Interviewer: A lysine on one of the target's helices meets both a polar and an aromatic side chain of the starting nanobody. The target is a BRCT domain-containing protein from Enterococcus, possibly just one domain, and both chains are numbered sequentially.

Target: MNFFVWLLNQSFLMFIRLVQNRGDFYVRKEREFVVFTGSLSSMTRKRAQALVTGVGWNVQHAVTKQTTLLVVGYRQTKLTDPLDQSRKKLTALALKCEGQKLQLISEKEFLLKIKESIDQLYQNVI

Starting nanobody: QVQLQESGGGLVQAGGSLRLSCAASGNTFLLQFMGWYRQAPGKEREFVAAIADDGNTHYADSVKGRFTISRDNAKNTVYLQMNSLKPEDTAVYYCASLIGDYWGQGTQVTVSS

Modelled complex:
């Protein structure tokens, strides 16, 4: 007699888990705050920043308490203040150590995150 | 990709010292920022110390003045010198590459009263 009630409860619990997973996925992937340091090998900083804004993320020019990604590129020996690059890296480390959800990532990891965001946009096209 | 192997953990009495080592290999670009984290049972992993490729260091407040991070570029090895150890320092200590968040297997440090 209670078998149908038990079966309905199992289906309802499974549905709730699916909805919760999709909601968490959606909320957490829509906003990154991105700082660049050093040079990229694949493109200009201006083009990389355009990709950031293109996927709905935010560009920052200094590491702040809002920053979620620091993209670490290669050092340019003649055109970049080496002390400024060190300050961005150290500030990002300090904030990460204080519990801020901030990742230091390579150019490849940056491009992968952009690709993943575009893949999500693709999946959302009706 | 990187491989990280910790060593030097063990049992030590309060007030004693230990030196942890982390042998690193792989993409040297990813080894620019190295660090140590620790995790006590039932607690979240917490930051201990970091060292950048330019020699700058950063320490958690709980270990400042007692712990020293250093690196030997010829051996691709990072060290954590731990002095004046307390029972609160008991944890599994992990070496990390902070670009891309690569982790070693961990080494147990136990500080007895």
């Amino acid at each position: 007699m209670n078998f149908f009630v038990w079966l309905l409860n199992q289906s309802f619990l499974m549905f709730i888990r699916l909805v919760q997973n999709r909601g968490d996925f959606y909320v957490r992937k829509e906003r990154e705050f991105v700082v660049f340091t050093g040079s990229l090998s694949s493109m200009t900083r201006k083009r990389a920043q355009a990709l950031v804004t293109g996927v709905g993320w935010n560009v920052q020019h200094a590491v702040t308490k809002q920053t979620t990604l620091l993209v670490v590129g290669y050092r340019q020996t003649k055109l970049t203040d080496p002390l400024d690059q060190s300050r961005k890296k150290l500030t990002a480390l300090a904030l990460k150590c204080e519990g801020q959800k901030l990742q230091l990532i390579s150019e490849k990891e940056f491009l992968l995150k952009i690709k993943e965001s575009i893949d999500q946009l693709y999946q959302n096209v009706i | 990709q990187v491989q990280l192997q910790e060593s030097g953990g063990g049992l030590v009495q309060a007030g004693g010292s230990l030196r942890l080592s982390c042998a690193a290999s792989g993409n040297t670009f990813l080894l620019q920022f190295m660090g140590w984290y620790r995790q006590a049972p039932g607690k979240e992993r917490e930051f201990v110390a970091a060292i950048a490729d330019d020699g700058n260091t950063h320490y958690a407040d709980s270990v400042k003045g007692r712990f020293t991070i250093s690196r030997d570029n010829a051996k691709n090895t990072v060290y954590l010198q731990m002095n004046s150890l307390k029972p609160e320092d008991t944890a599994v200590y992990y070496c990390a590459s902070l670009i891309g968040d690569y982790w070693g297997q961990g080494t147990q440090v136990t500080v007895s009263s």

Designer: That lysine is K89. All structures and outcomes here come from computation, with nothing measured experimentally.

Interviewer: The first step is G100Y in the binder's CDR3, where glycine makes a backbone hydrogen bond with target L104. Which way does predicted binding move?

Designer: Downward. No reliable pose emerges, perhaps because a ring cannot fit where the backbones meet.

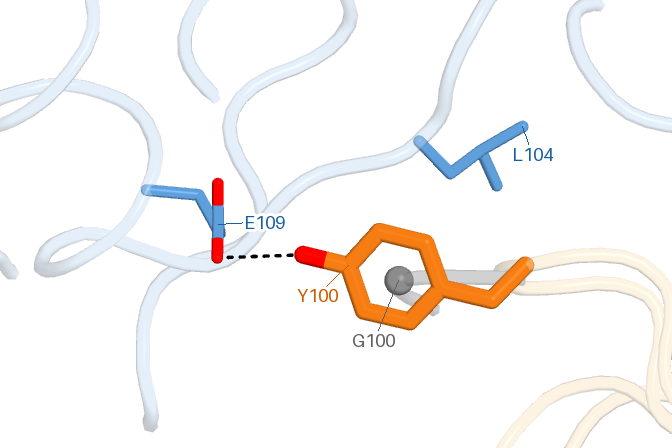
G100Y near target L104 and E109, with the old side chain gray, the new one orange and target residues blue. Throughout, dashed lines are the polar contacts of just the one model drawn; the discussion ignores those that don't recur across predictions.

Interviewer: Back on the starting design, take Q32E/D53L/L98W. Binder Q32 hydrogen-bonds to target K89, D53 grazes R75 and K89, and L98 grazes L93 and L104. Is the interaction likely to be reinforced?

Designer: No, likely undermined. The pose is uncertain, and no single edit can be blamed.

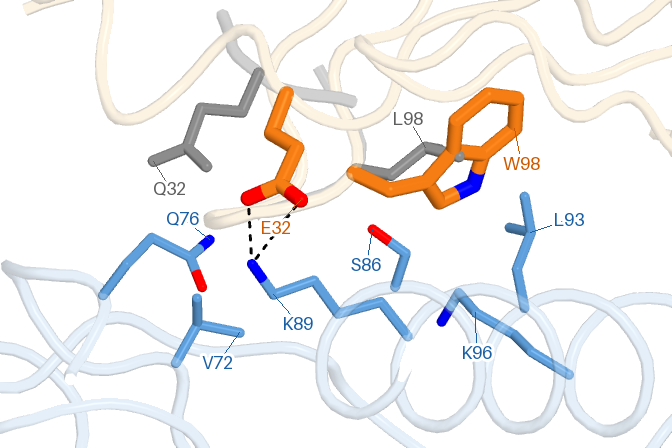
L98W and Q32E near target V72, K89, L93 and K96.

Interviewer: In CDR2, D54G removes a hydrogen bond to target S86. Is it worth pursuing?

Designer: Yes, it is predicted to bind better and becomes the running best. Glycine makes no lasting contact, so the contacts don't explain the gain.

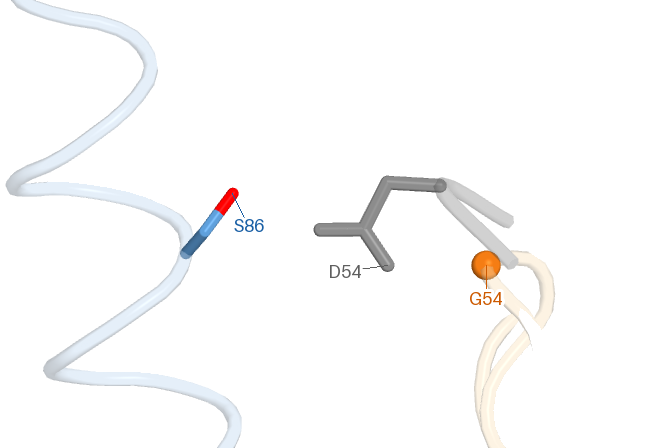
D54G beside target S86.

Interviewer: Next is F33L/A50V/Y102S. Binder F33 rests against target K89, L90, L93 and L104, while A50 brushes L93 and C97, and Y102 brushes E109. Where does modelled binding go?

Designer: Sharply downward, with no dependable pose. Losing the ring's broad hydrophobic contact is a plausible cause, but the edits aren't separated.

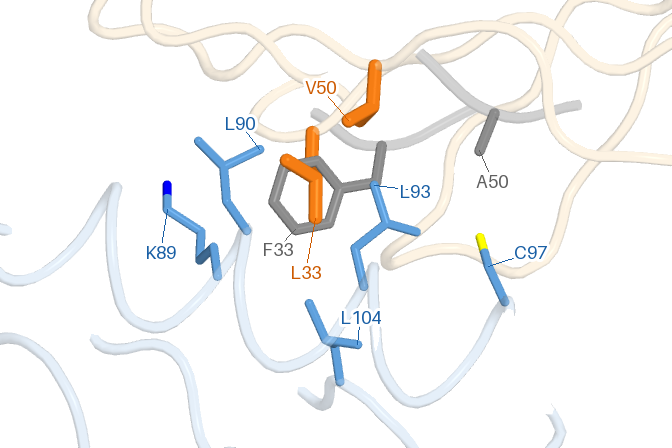
F33L and A50V near target K89, L90, L93, C97 and L104.

Interviewer: Binder I99 in CDR3 nestles against target V72, L104 and I105. Is I99V likely to strengthen the interaction?

Designer: No, it likely weakens it greatly, and the binder can't be placed with confidence. Valine is just one carbon smaller, which suggests a close fit against these hydrophobic strand residues.

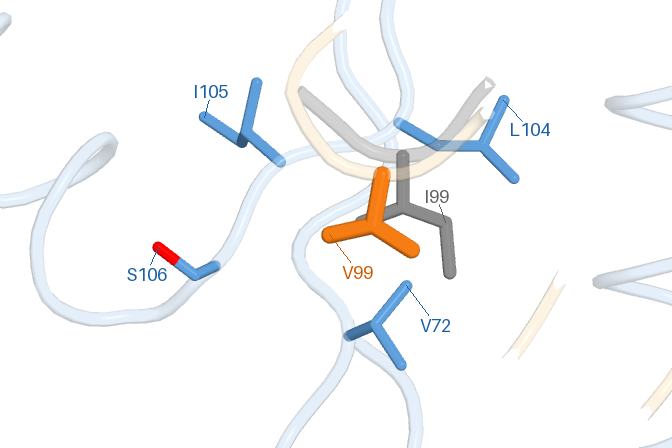
I99V near target V72, L104, I105 and S106.

Interviewer: In CDR1, F29 lies against target V72, G73 and S106. Does F29V merit pursuing?

Designer: Yes, predicted binding improves, and we keep it. Valine meets target Y74. Binder Q32 gains a hydrogen bond to the G73 backbone, framework F47 reaches L93, and D53 forms a salt bridge with K89. The smaller side chain may let the binder settle closer.

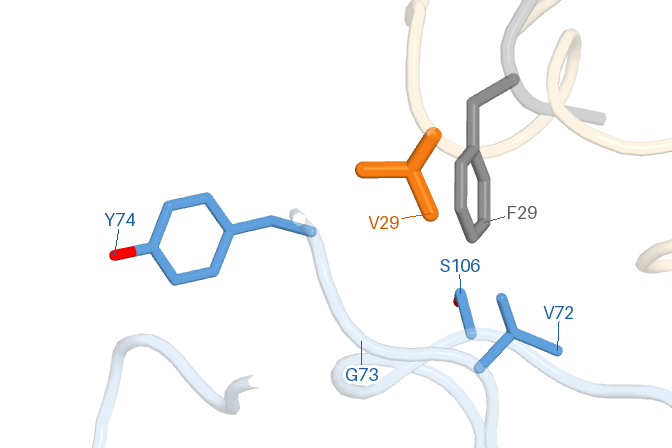
F29V near target V72, G73, Y74 and S106.

Interviewer: I99L rearranges the side chain touching target V72, L104 and I105. In what direction, if any, does computed binding shift?

Designer: Far downward, without a trustworthy pose. Leucine matches isoleucine in size, so branching probably matters too.

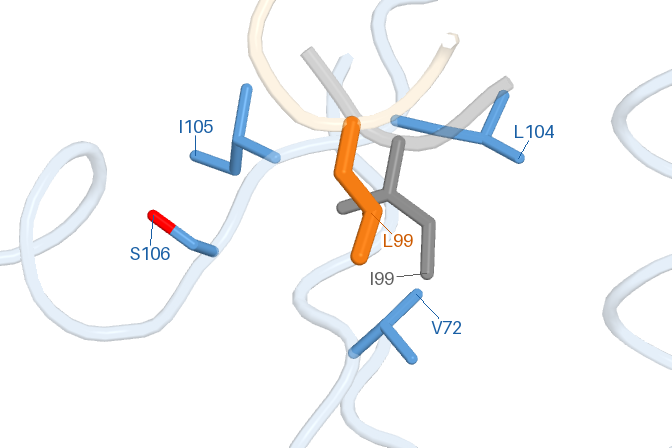
I99L near target V72, L104, I105 and S106.

Interviewer: Binder Q32 now hydrogen-bonds to target K89 and the G73 backbone. Is Q32F likely to reinforce the interaction?

Designer: No, it is expected to undermine it severely. The pose is unresolved, but phenylalanine's ring can make neither hydrogen bond.

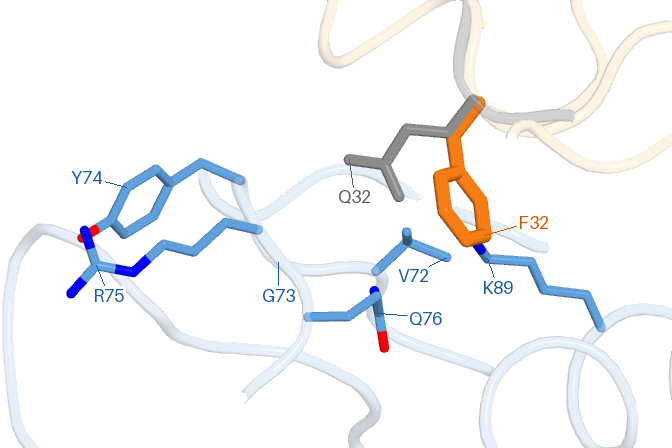
Q32F laid onto the earlier design's pose, near target G73, Y74, R75 and K89.

Interviewer: A52 in CDR2 only skims target S86. Is A52D worth taking further?

Designer: Yes, it binds better in the model and is the new running best. The aspartate hydrogen-bonds to S86, apparently reaching a hydroxyl that alanine cannot use.

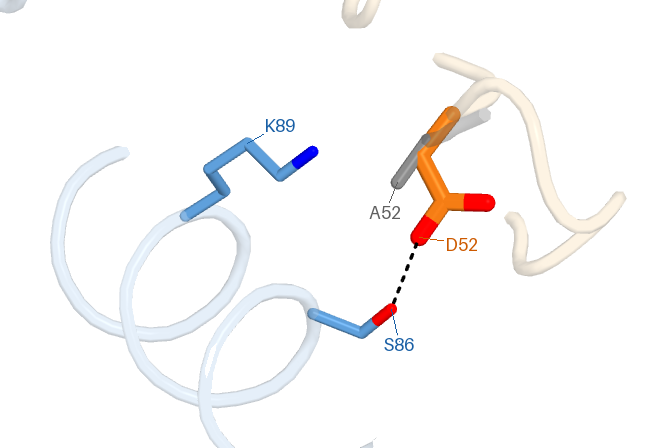
A52D near target S86 and K89.

Interviewer: V29F restores the ring where valine touches target V72, G73 and Y74. How does predicted binding respond?

Designer: It falls steeply. The ring contacts V72, G73 and S106, but binder Q32 loses its bond to G73, and F33 loses L90 and L93. Again, bulk here seems to unseat other contacts.

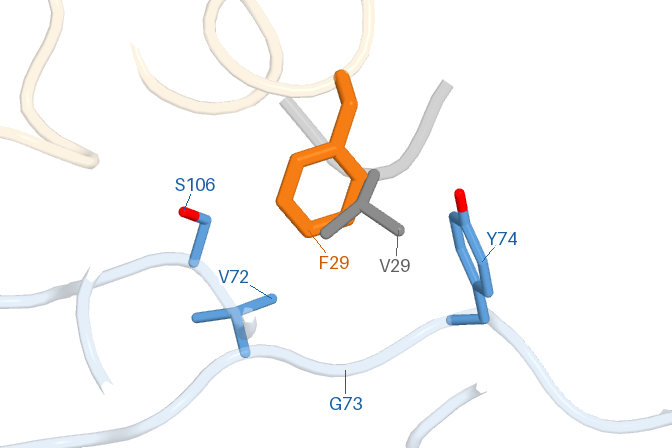
V29F near target V72, G73, Y74 and S106.

Interviewer: I99T changes the residue against target V72, L104 and I105. Is a stronger interaction likely?

Designer: No, likely a much weaker one, with no convincing pose. Threonine is shorter and brings a hydroxyl, presumably a poor match for this greasy patch.

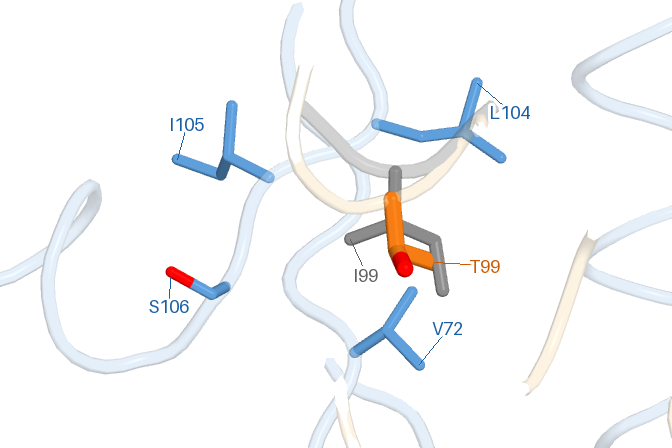
I99T laid onto the earlier design's pose, near target V72, L104, I105 and S106.

Interviewer: G100A adds a methyl where the binder's backbone bonds to target L104. Is that worth pursuing?

Designer: No, it is predicted to bind worse. The hydrogen bond survives, but neighbouring I99 loses contact with L104. Together with the tyrosine result, that suggests little room for any side chain.

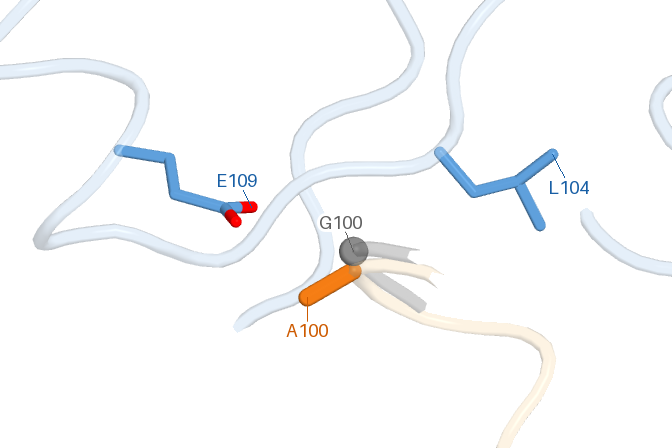
G100A near target L104 and E109.

Interviewer: N56 in CDR2 currently hydrogen-bonds to target S86. Which way does N56S move modelled binding?

Designer: Upward, so it carries forward. Serine only brushes S86 and L90, but binder D52 now leans against K89 and forms salt bridges with it and R75. A shorter neighbour may give the aspartate room.

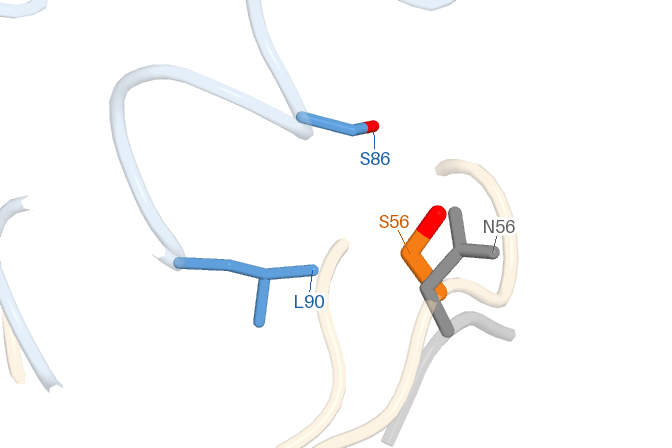
N56S near target S86 and L90.

Interviewer: Binder Q32 now bonds to target Q85, K89 and the G73 backbone. Is Q32R likely to reinforce the interaction?

Designer: No, it likely undermines it badly. Arginine bonds to the G73 and Y74 backbones and lies against Y74, and binder H58 picks up L90. But the bonds to Q85 and K89 go, and binder D52 and D53 lose their salt bridges to R75. Positive charge probably sits poorly beside R75 and K89.

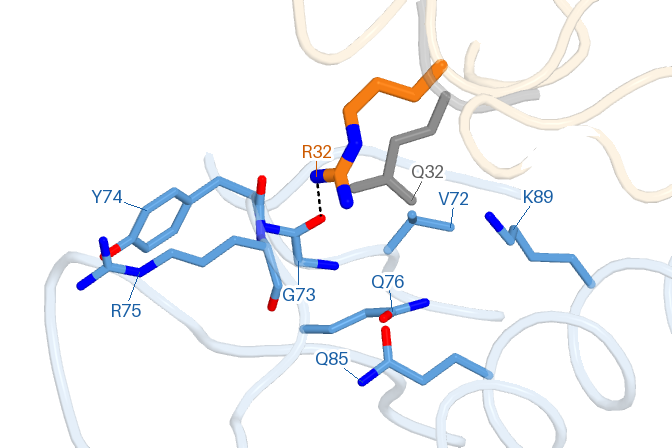
Q32R near target G73, Y74, R75, Q85 and K89.

Interviewer: Binder G54 just grazes target R75. Is G54N worth pursuing?

Designer: Not for binding, which is predicted to stay about the same, so glycine remains. Asparagine skims R75, P82, L83 and S86, while binder D53 rests less closely on R75. Those small changes may cancel.

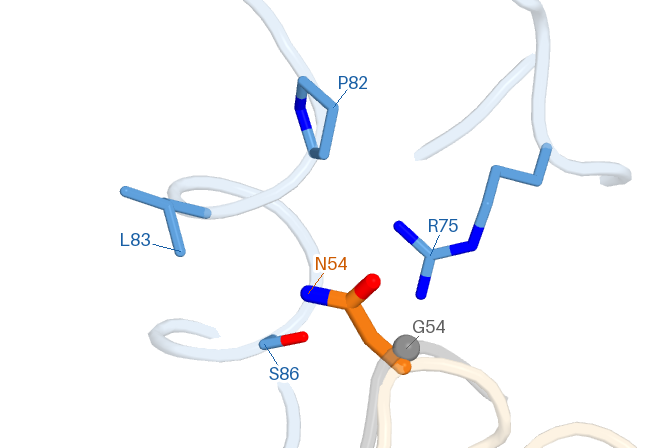
G54N near target R75, P82, L83 and S86.

Interviewer: Consider L30M/D53S/I99T. Binder L30 brushes target S106, D53 lies against R75 and forms salt bridges with it and K89, and I99 contacts V72, L104, I105 and S106. Where does computed binding go?

Designer: Far downward, and the pose is uncertain. I99T alone was already very damaging, so this says little about the other edits.

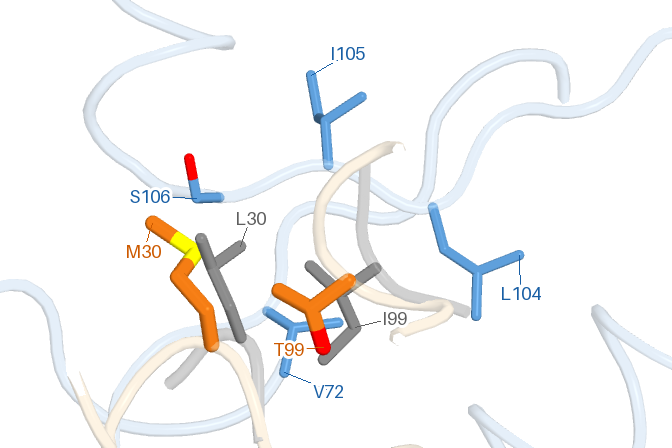
I99T and L30M laid onto the earlier design's pose, near target V72, L104, I105 and S106.

Interviewer: G54D/T57F/H58L changes CDR2, where G54 grazes target R75, T57 grazes L90 and H58 rests on L93. Is the interaction likely to be reinforced?

Designer: Yes, likely reinforced, and we keep these edits. Binder D54 lies along R75, forms a salt bridge with it and hydrogen-bonds to S86. L58 covers L93 and A94, while F57 hardly meets L90. Meanwhile D53 loses its bridge to K89, and I99 its contact with L104. Removing D54 helped earlier, so its value may depend on the changed surroundings, or the gain may come from the accompanying edits.

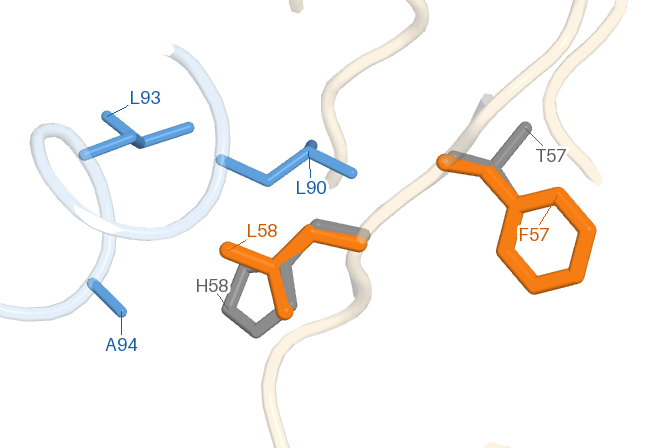
H58L and T57F near target L90, L93 and A94.

Interviewer: Which design is best overall?

Designer: That one, carrying F29V/A52D/N56S/T57F/H58L, with D54 restored. It is predicted to bind far better than the start, and its interface is modelled with confidence.

Final nanobody: QVQLQESGGGLVQAGGSLRLSCAASGNTVLLQFMGWYRQAPGKEREFVAAIDDDGSFLYADSVKGRFTISRDNAKNTVYLQMNSLKPEDTAVYYCASLIGDYWGQGTQVTVSS

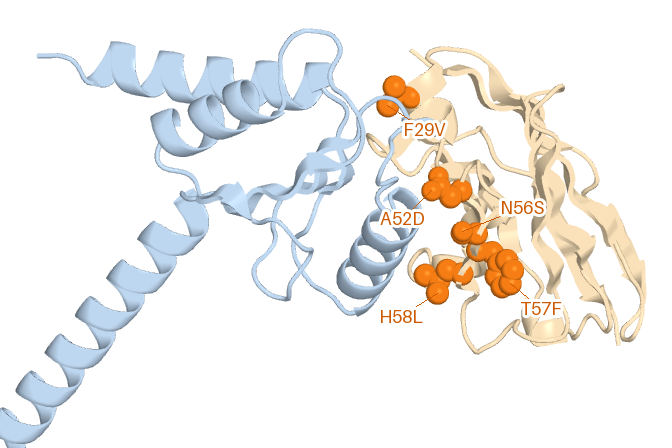
The final complex, with the target pale blue, the binder pale orange and side chains that differ from the start as orange spheres.

Interviewer: So what does this target want from a binder?

Designer: The predictions favor a precise hydrophobic fit beside an acidic CDR2. At the target's strands, they favor isoleucine at binder position 99, against V72 and I105, and glycine at 100, bonding backbone to backbone with L104. In CDR1 they favor a compact valine at 29, against target V72, G73 and Y74, and glutamine at 32, linking G73 and K89.

In the best model, binder aspartates 52 to 54 engage target R75, K89 and S86, helped by a small serine at 56, and D101 pairs with target K96. Binder F33, F47 and L58 cover the hydrophobic helix face around target L93, though their individual contributions aren't isolated.

The predictions weigh against a ring at binder position 29, an aromatic or positive residue at 32, added bulk at 100, and even conservative replacements of I99.